# Side-chain swaps in a nanobody against an Algibacter sorting domain

An asparagine flanked by two prolines marks this site, in a loop of the secretion system C-terminal sorting domain-containing protein from Algibacter lectus. The binder was a 112-residue nanobody, numbered sequentially rather than by an antibody scheme. All structures and binding outcomes here were computed, and none was measured.

Target sequence: MYTSNTGSGTITQGVQQSVELFTLSNPEVTTVNLTAVTYPNPTSDYVVLAISDANLTDLSYSLYDLQGKEITKGQATQSNMQIEMQHLAIGTYVLKVNQNNQELKTFKIIKK

Starting nanobody: EVQLVESGGGLVQAGGSLRLSCVASGITVKDTYLAWYRQPPGNERDWVATIYDDRTYYADSVKGRFTVSRDNAKNTLYLQMNSLEPEDTATYYCWDQQYNIWGQGTLVTVSS

Each variant was built on the running best and compared with it. Swaps always refer to the binder.

## Tyr57→Asn

Tyr57, in CDR2 of the starting design, lay against target Val37 and Tyr39. With asparagine there, the modelled interface deteriorated sharply. No reliable pose emerged, probably because a short amide covered these two strand residues poorly.

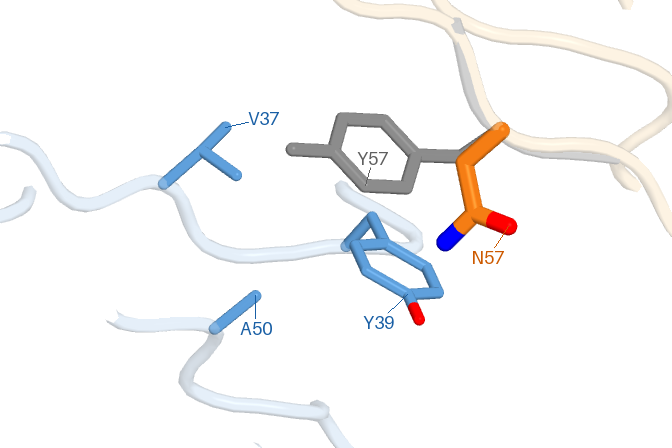
Tyr57→Asn overlaid on the earlier pose near target Val37, Tyr39 and Ala50, with the old side chain gray, the new one orange and the target blue. Here and below, any dashes link polar atoms that lie close in one sampled model; the text counts only contacts that most of the models share.

## Tyr57→Ile + Tyr99→Gly

Tyr57 covered target Val37 and Tyr39, while Tyr99 in CDR3 had no lasting contact. The modelled interface deteriorated greatly, leaving the pose uncertain. Losing the ring at 57 or loosening CDR3 with glycine could each have contributed.

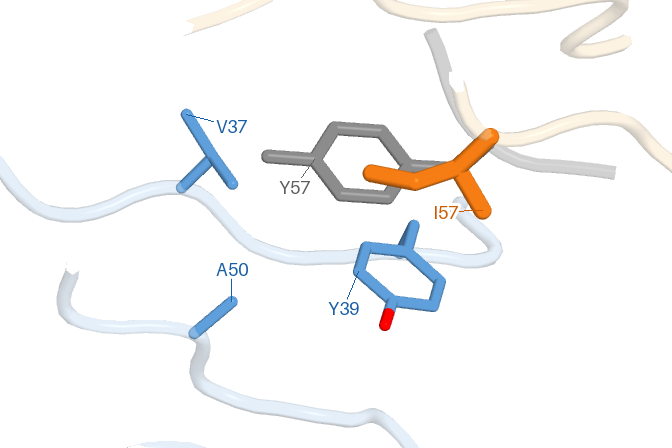
Tyr57→Ile near target Val37, Tyr39 and Ala50.

## Tyr57→Phe

This swap removed only the hydroxyl from the ring facing target Val37 and Tyr39. The modelled interface improved, making this the running best. Phe57 kept both contacts and added target Ala50, although binder Tyr33 lost touch with Val37. A wholly nonpolar ring apparently suited the patch.

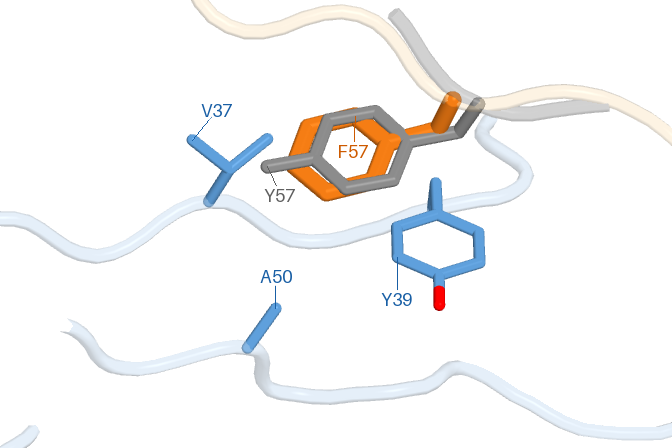
Tyr57→Phe near target Val37, Tyr39 and Ala50.

## Arg55→Gln + Phe57→Tyr

In CDR2, Arg55 hydrogen-bonded to the backbone of target Ala50, and Phe57 touched Val37, Tyr39 and Ala50. Together the swaps made the modelled interface deteriorate. Gln55 rested on target Thr35, Tyr57 kept only Val37 and Tyr39, and binder Tyr33 regained Val37. Losing both links to Ala50 may explain the decline.

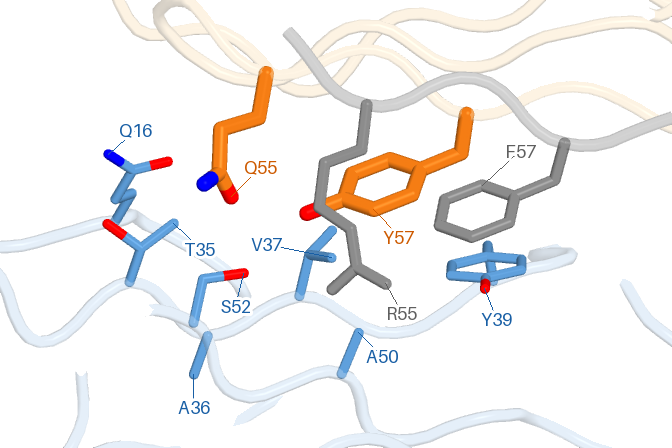
Arg55→Gln + Phe57→Tyr near target Thr35, Val37, Tyr39 and Ala50.

## Tyr33→Val + Phe57→Tyr

Tyr33, in CDR1, lay against target Thr38 and Asn41 and hydrogen-bonded to both backbones; Phe57 met Val37, Tyr39 and Ala50. A large deterioration of the modelled interface followed, with no dependable pose. Earlier designs had docked with Tyr57, so suspicion fell on valine, which cannot make those side-chain hydrogen bonds.

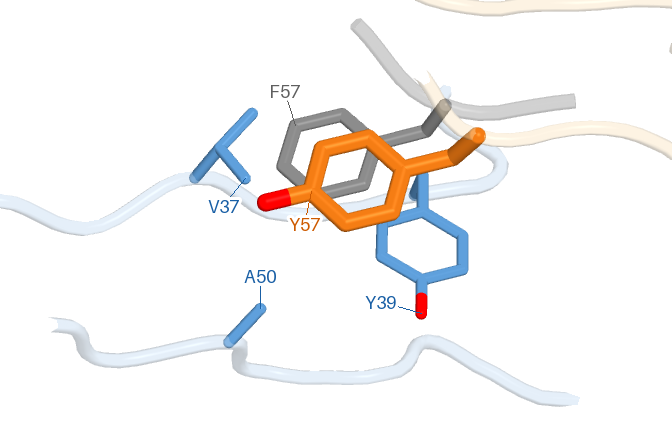
Phe57→Tyr near target Val37, Tyr39 and Ala50.

## Tyr33→Lys

Lysine replaced the ring bonded to the backbone of target Thr38 and Asn41. The modelled interface deteriorated severely, and docking became uncertain. Lysine can donate hydrogen bonds, but its flexible, charged chain probably could not mimic a hydroxyl held on a rigid ring.

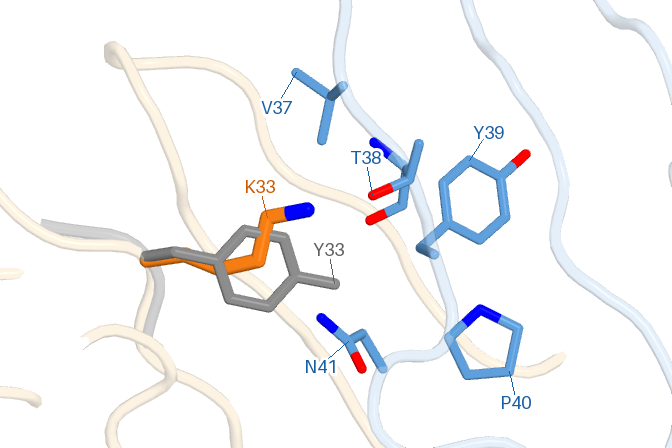
Tyr33→Lys overlaid on the earlier pose near target Val37, Thr38 and Asn41.

## Tyr52→Asp + Asn100→Gln

Tyr52 in CDR2 touched target Val37, and Asn100 in CDR3 touched Ile110. This pair improved the modelled interface and became the running best. Both new residues kept those partners, while binder Tyr33 regained Val37 and framework Trp102 lost target Pro42. The contacts did not explain the gain or assign it to either swap.

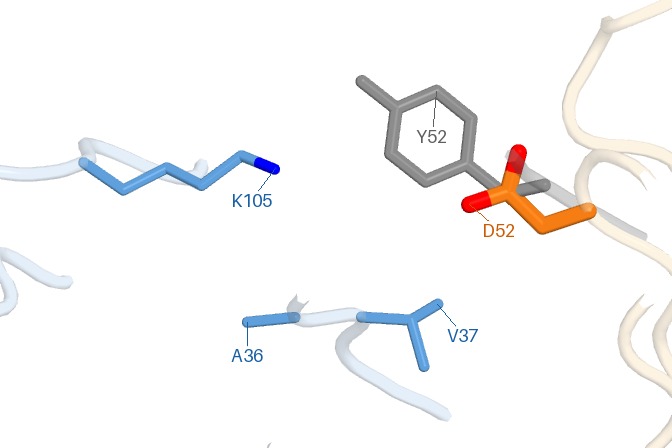
Tyr52→Asp near target Ala36, Val37 and Lys105.

## Phe57→Ile + Gln100→Thr

Phe57 now covered target Val37 and Tyr39, and Gln100 met Ile110. The modelled interface deteriorated substantially. Both replacements kept their partners, and new contacts included a salt bridge from binder Asp52 to target Lys105. However, binder Asp52 and Tyr33 left Val37, and Tyr33 lost its backbone bond to Asn41. The branched replacements may have seated the binder less well.

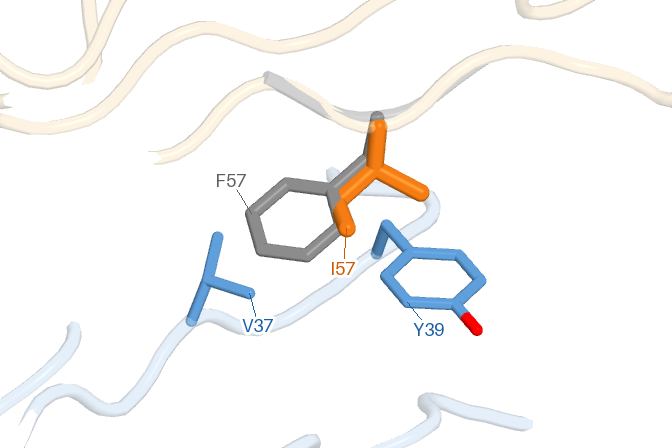
Phe57→Ile near target Val37 and Tyr39, with the old binder overlaid on the new pose.

## Tyr33→Leu

Tyr33 touched target Val37 and Asn41 and bonded to the backbone of Thr38 and Asn41. Leucine brought a steep deterioration of the modelled interface. No credible pose remained, suggesting that nonpolar bulk could not replace the ring and its hydroxyl.

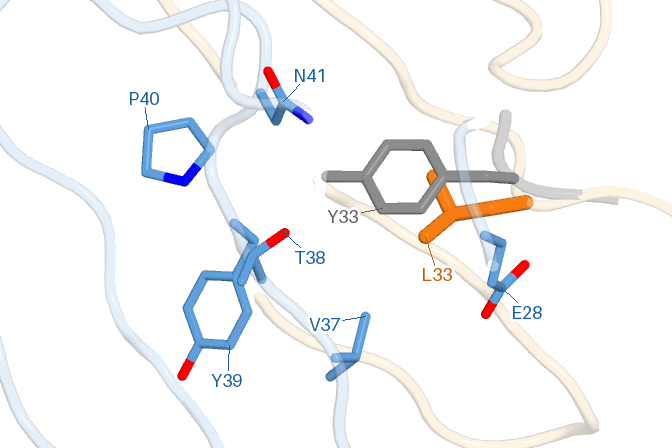
Tyr33→Leu near target Val37, Thr38 and Asn41.

## Asp52→Trp + Phe57→Ser

Both original CDR2 residues contacted target Val37, and Phe57 also met Tyr39. The modelled interface deteriorated heavily, with no settled pose. Serine probably left the patch uncovered, as inferred for Asn57, though crowding by tryptophan could not be excluded.

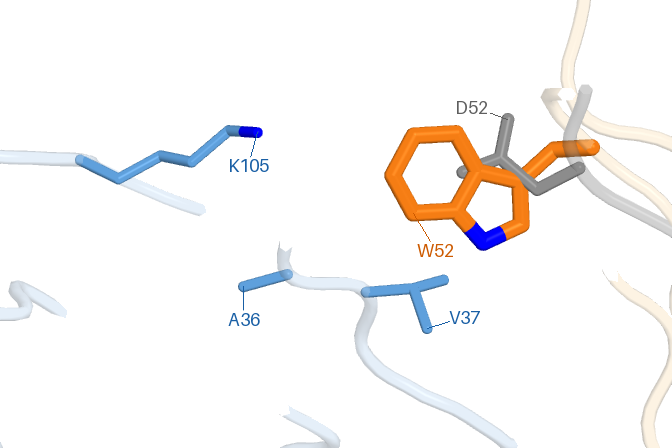
Asp52→Trp overlaid on the earlier pose near target Ala36, Val37 and Lys105.

## Asp31→Asn + Gln100→Glu

Asp31 in CDR1 had no persistent contact, and Gln100 lay against target Ile110. Here the modelled interface improved, and both swaps entered the running best. Glu100 kept Ile110 and added a salt bridge to target Lys108, while Asn31 made no steady contact. The charge pair was the likelier cause, but neither swap was tested alone.

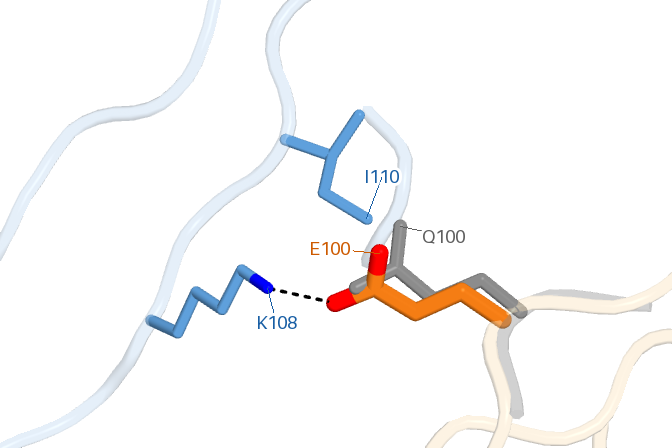
Gln100→Glu near target Lys108 and Ile110.

## Arg55→Val

In the running best, Arg55 rested on target Val37. Shortening it to valine made the modelled interface deteriorate greatly. The pose moved and Val55 found no steady partner, suggesting that arginine's reach mattered.

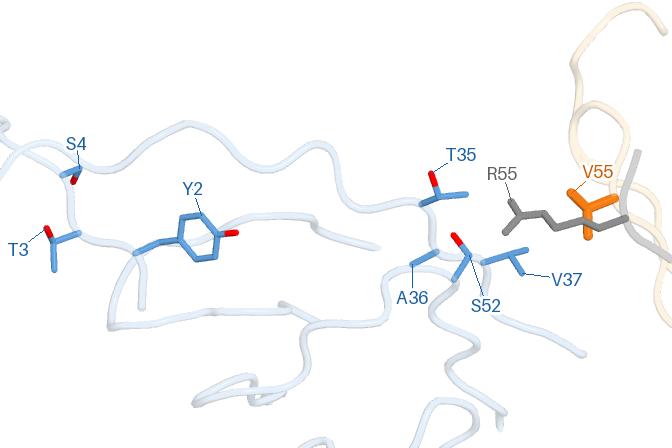
Arg55→Val near target Thr35, Val37 and Ser52.

## Tyr33→Val + Asp53→Phe

Tyr33 engaged target Val37, Thr38 and Asn41, whereas Asp53 in CDR2 had no regular partner. The deterioration in the modelled interface was large. The lack of a reliable pose matched earlier Tyr33 replacements, so little could be inferred about Phe53.

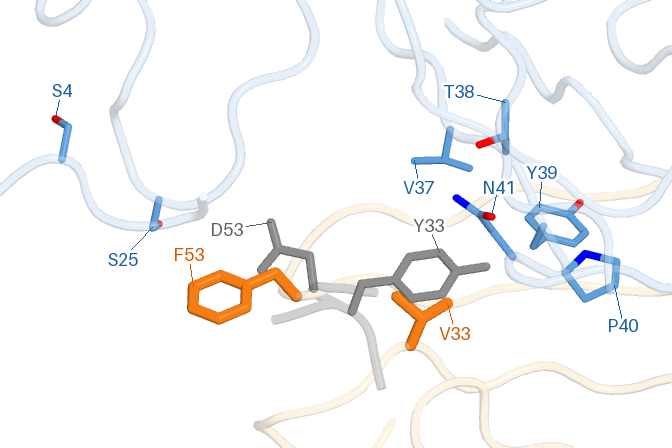
Tyr33→Val + Asp53→Phe near target Val37, Thr38 and Asn41.

## Phe57→Met + Gln97→Ser

Phe57 covered target Val37 and Tyr39, and Gln97 in CDR3 hydrogen-bonded to Asn41. The modelled interface deteriorated sharply. In a displaced pose, Met57 kept both partners but Ser97 had none. Serine was probably too short to reach Asn41, and flexible methionine may have been a poor substitute for a ring.

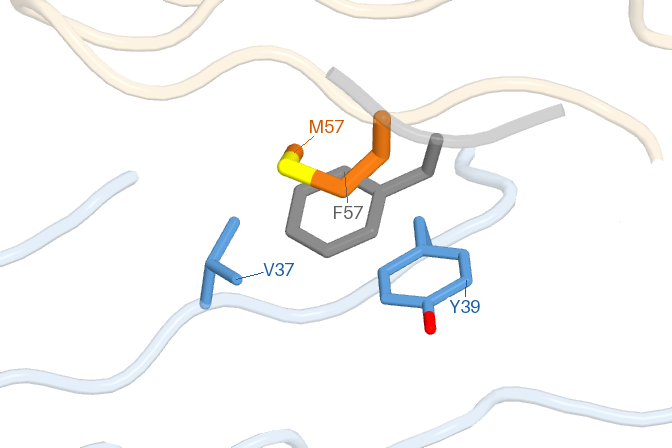
Phe57→Met near target Val37 and Tyr39.

## Tyr33→Phe + Arg55→Gln

Tyr33 and Arg55 both touched target Val37, and Tyr33 also bonded to the backbone of Thr38 and Asn41. With both replaced, the modelled interface deteriorated severely and no trustworthy pose was found. An earlier Gln55 variant had still docked, which pointed to the missing hydroxyl at 33 without isolating it.

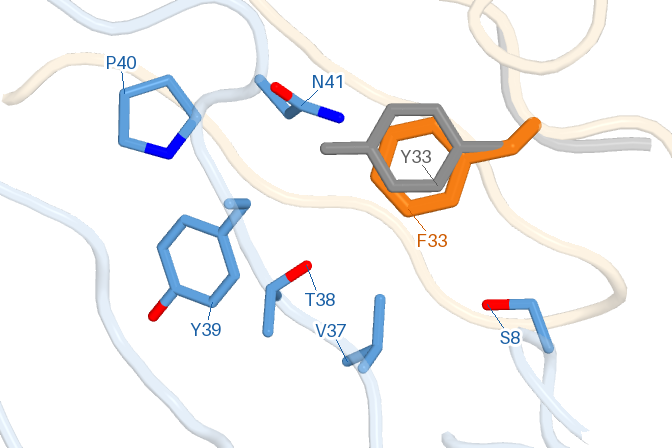
Tyr33→Phe overlaid on the earlier pose near target Val37, Thr38 and Asn41.

## Asp53→Arg + Trp95→Tyr

Asp53 lacked a steady contact, while Trp95 in CDR3 spanned target Asn41, Pro42 and Ile110. The modelled interface deteriorated by a wide margin. The pose shifted, with Tyr95 keeping only Pro42, Arg53 meeting target Thr35 and binder Phe57 reaching Ala50. Binder Tyr33 lost both backbone bonds and its packing on Asn41, a plausible source of the decline.

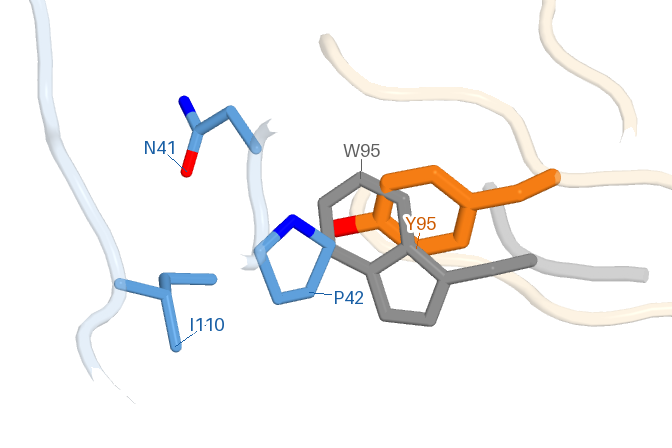
Trp95→Tyr near target Asn41, Pro42 and Ile110.

## Trp95→Tyr

Tyrosine alone replaced the indole spanning target Asn41, Pro42 and Ile110. The modelled interface deteriorated greatly, so this swap was damaging even without Arg53. In an altered pose, Tyr95 only grazed Asn41. Binder Tyr33 lost its packing on Asn41, Gln97 its bond to Asn41, and Tyr37 its contact with target Lys112. The larger double ring probably held the loop in position for these other residues.

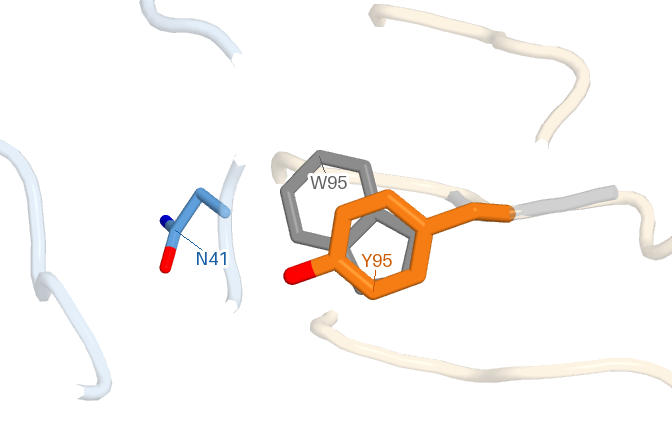
Trp95→Tyr near target Asn41, with the old binder overlaid on the new pose.

## The final design

The overall best carried Asp31→Asn + Tyr52→Asp + Tyr57→Phe + Asn100→Glu. Its modelled interface was greatly improved over the start and was predicted with confidence.

Final nanobody: EVQLVESGGGLVQAGGSLRLSCVASGITVKNTYLAWYRQPPGNERDWVATIDDDRTFYADSVKGRFTVSRDNAKNTLYLQMNSLEPEDTATYYCWDQQYEIWGQGTLVTVSS

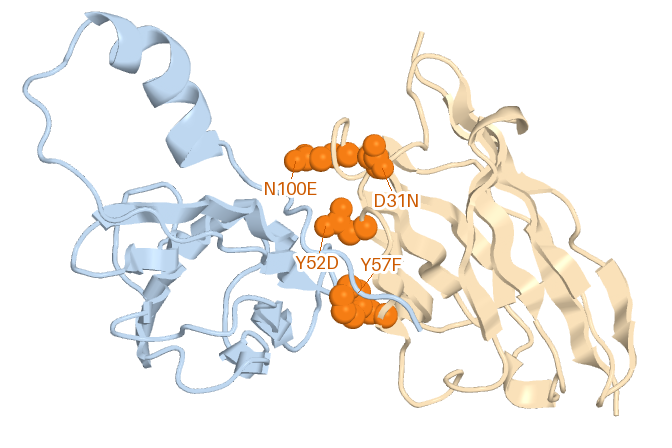
The final complex, with the target pale blue, the binder pale orange and side chains that differ from the start as orange spheres.

## What the target wants from a binder

Around target Asn41 and Pro42, the predictions favored binder Tyr33 for backbone hydrogen bonds and Trp95 for broad packing that extended to Ile110. Gln97 added a hydrogen bond to Asn41. Over target Val37 and Tyr39, they favored an aromatic ring at binder position 57, preferably phenylalanine, with the long Arg55 nearby. Binder position 52 accepted aspartate, and glutamate at 100 appeared to suit target Lys108, although both arrived with other swaps.

Unvaried framework residues completed the modelled interface. Binder Tyr37 bonded to the backbone of target Asn41 and Pro42, Trp47 covered Tyr39 and Pro40, Trp102 met Pro42, and the Arg45 backbone bonded to Lys112.

The predictions argued against replacing binder Tyr33, shrinking Trp95, shortening Arg55 or removing the ring at 57. New peripheral contacts, even a salt bridge, did not compensate when the hold on target Asn41 loosened.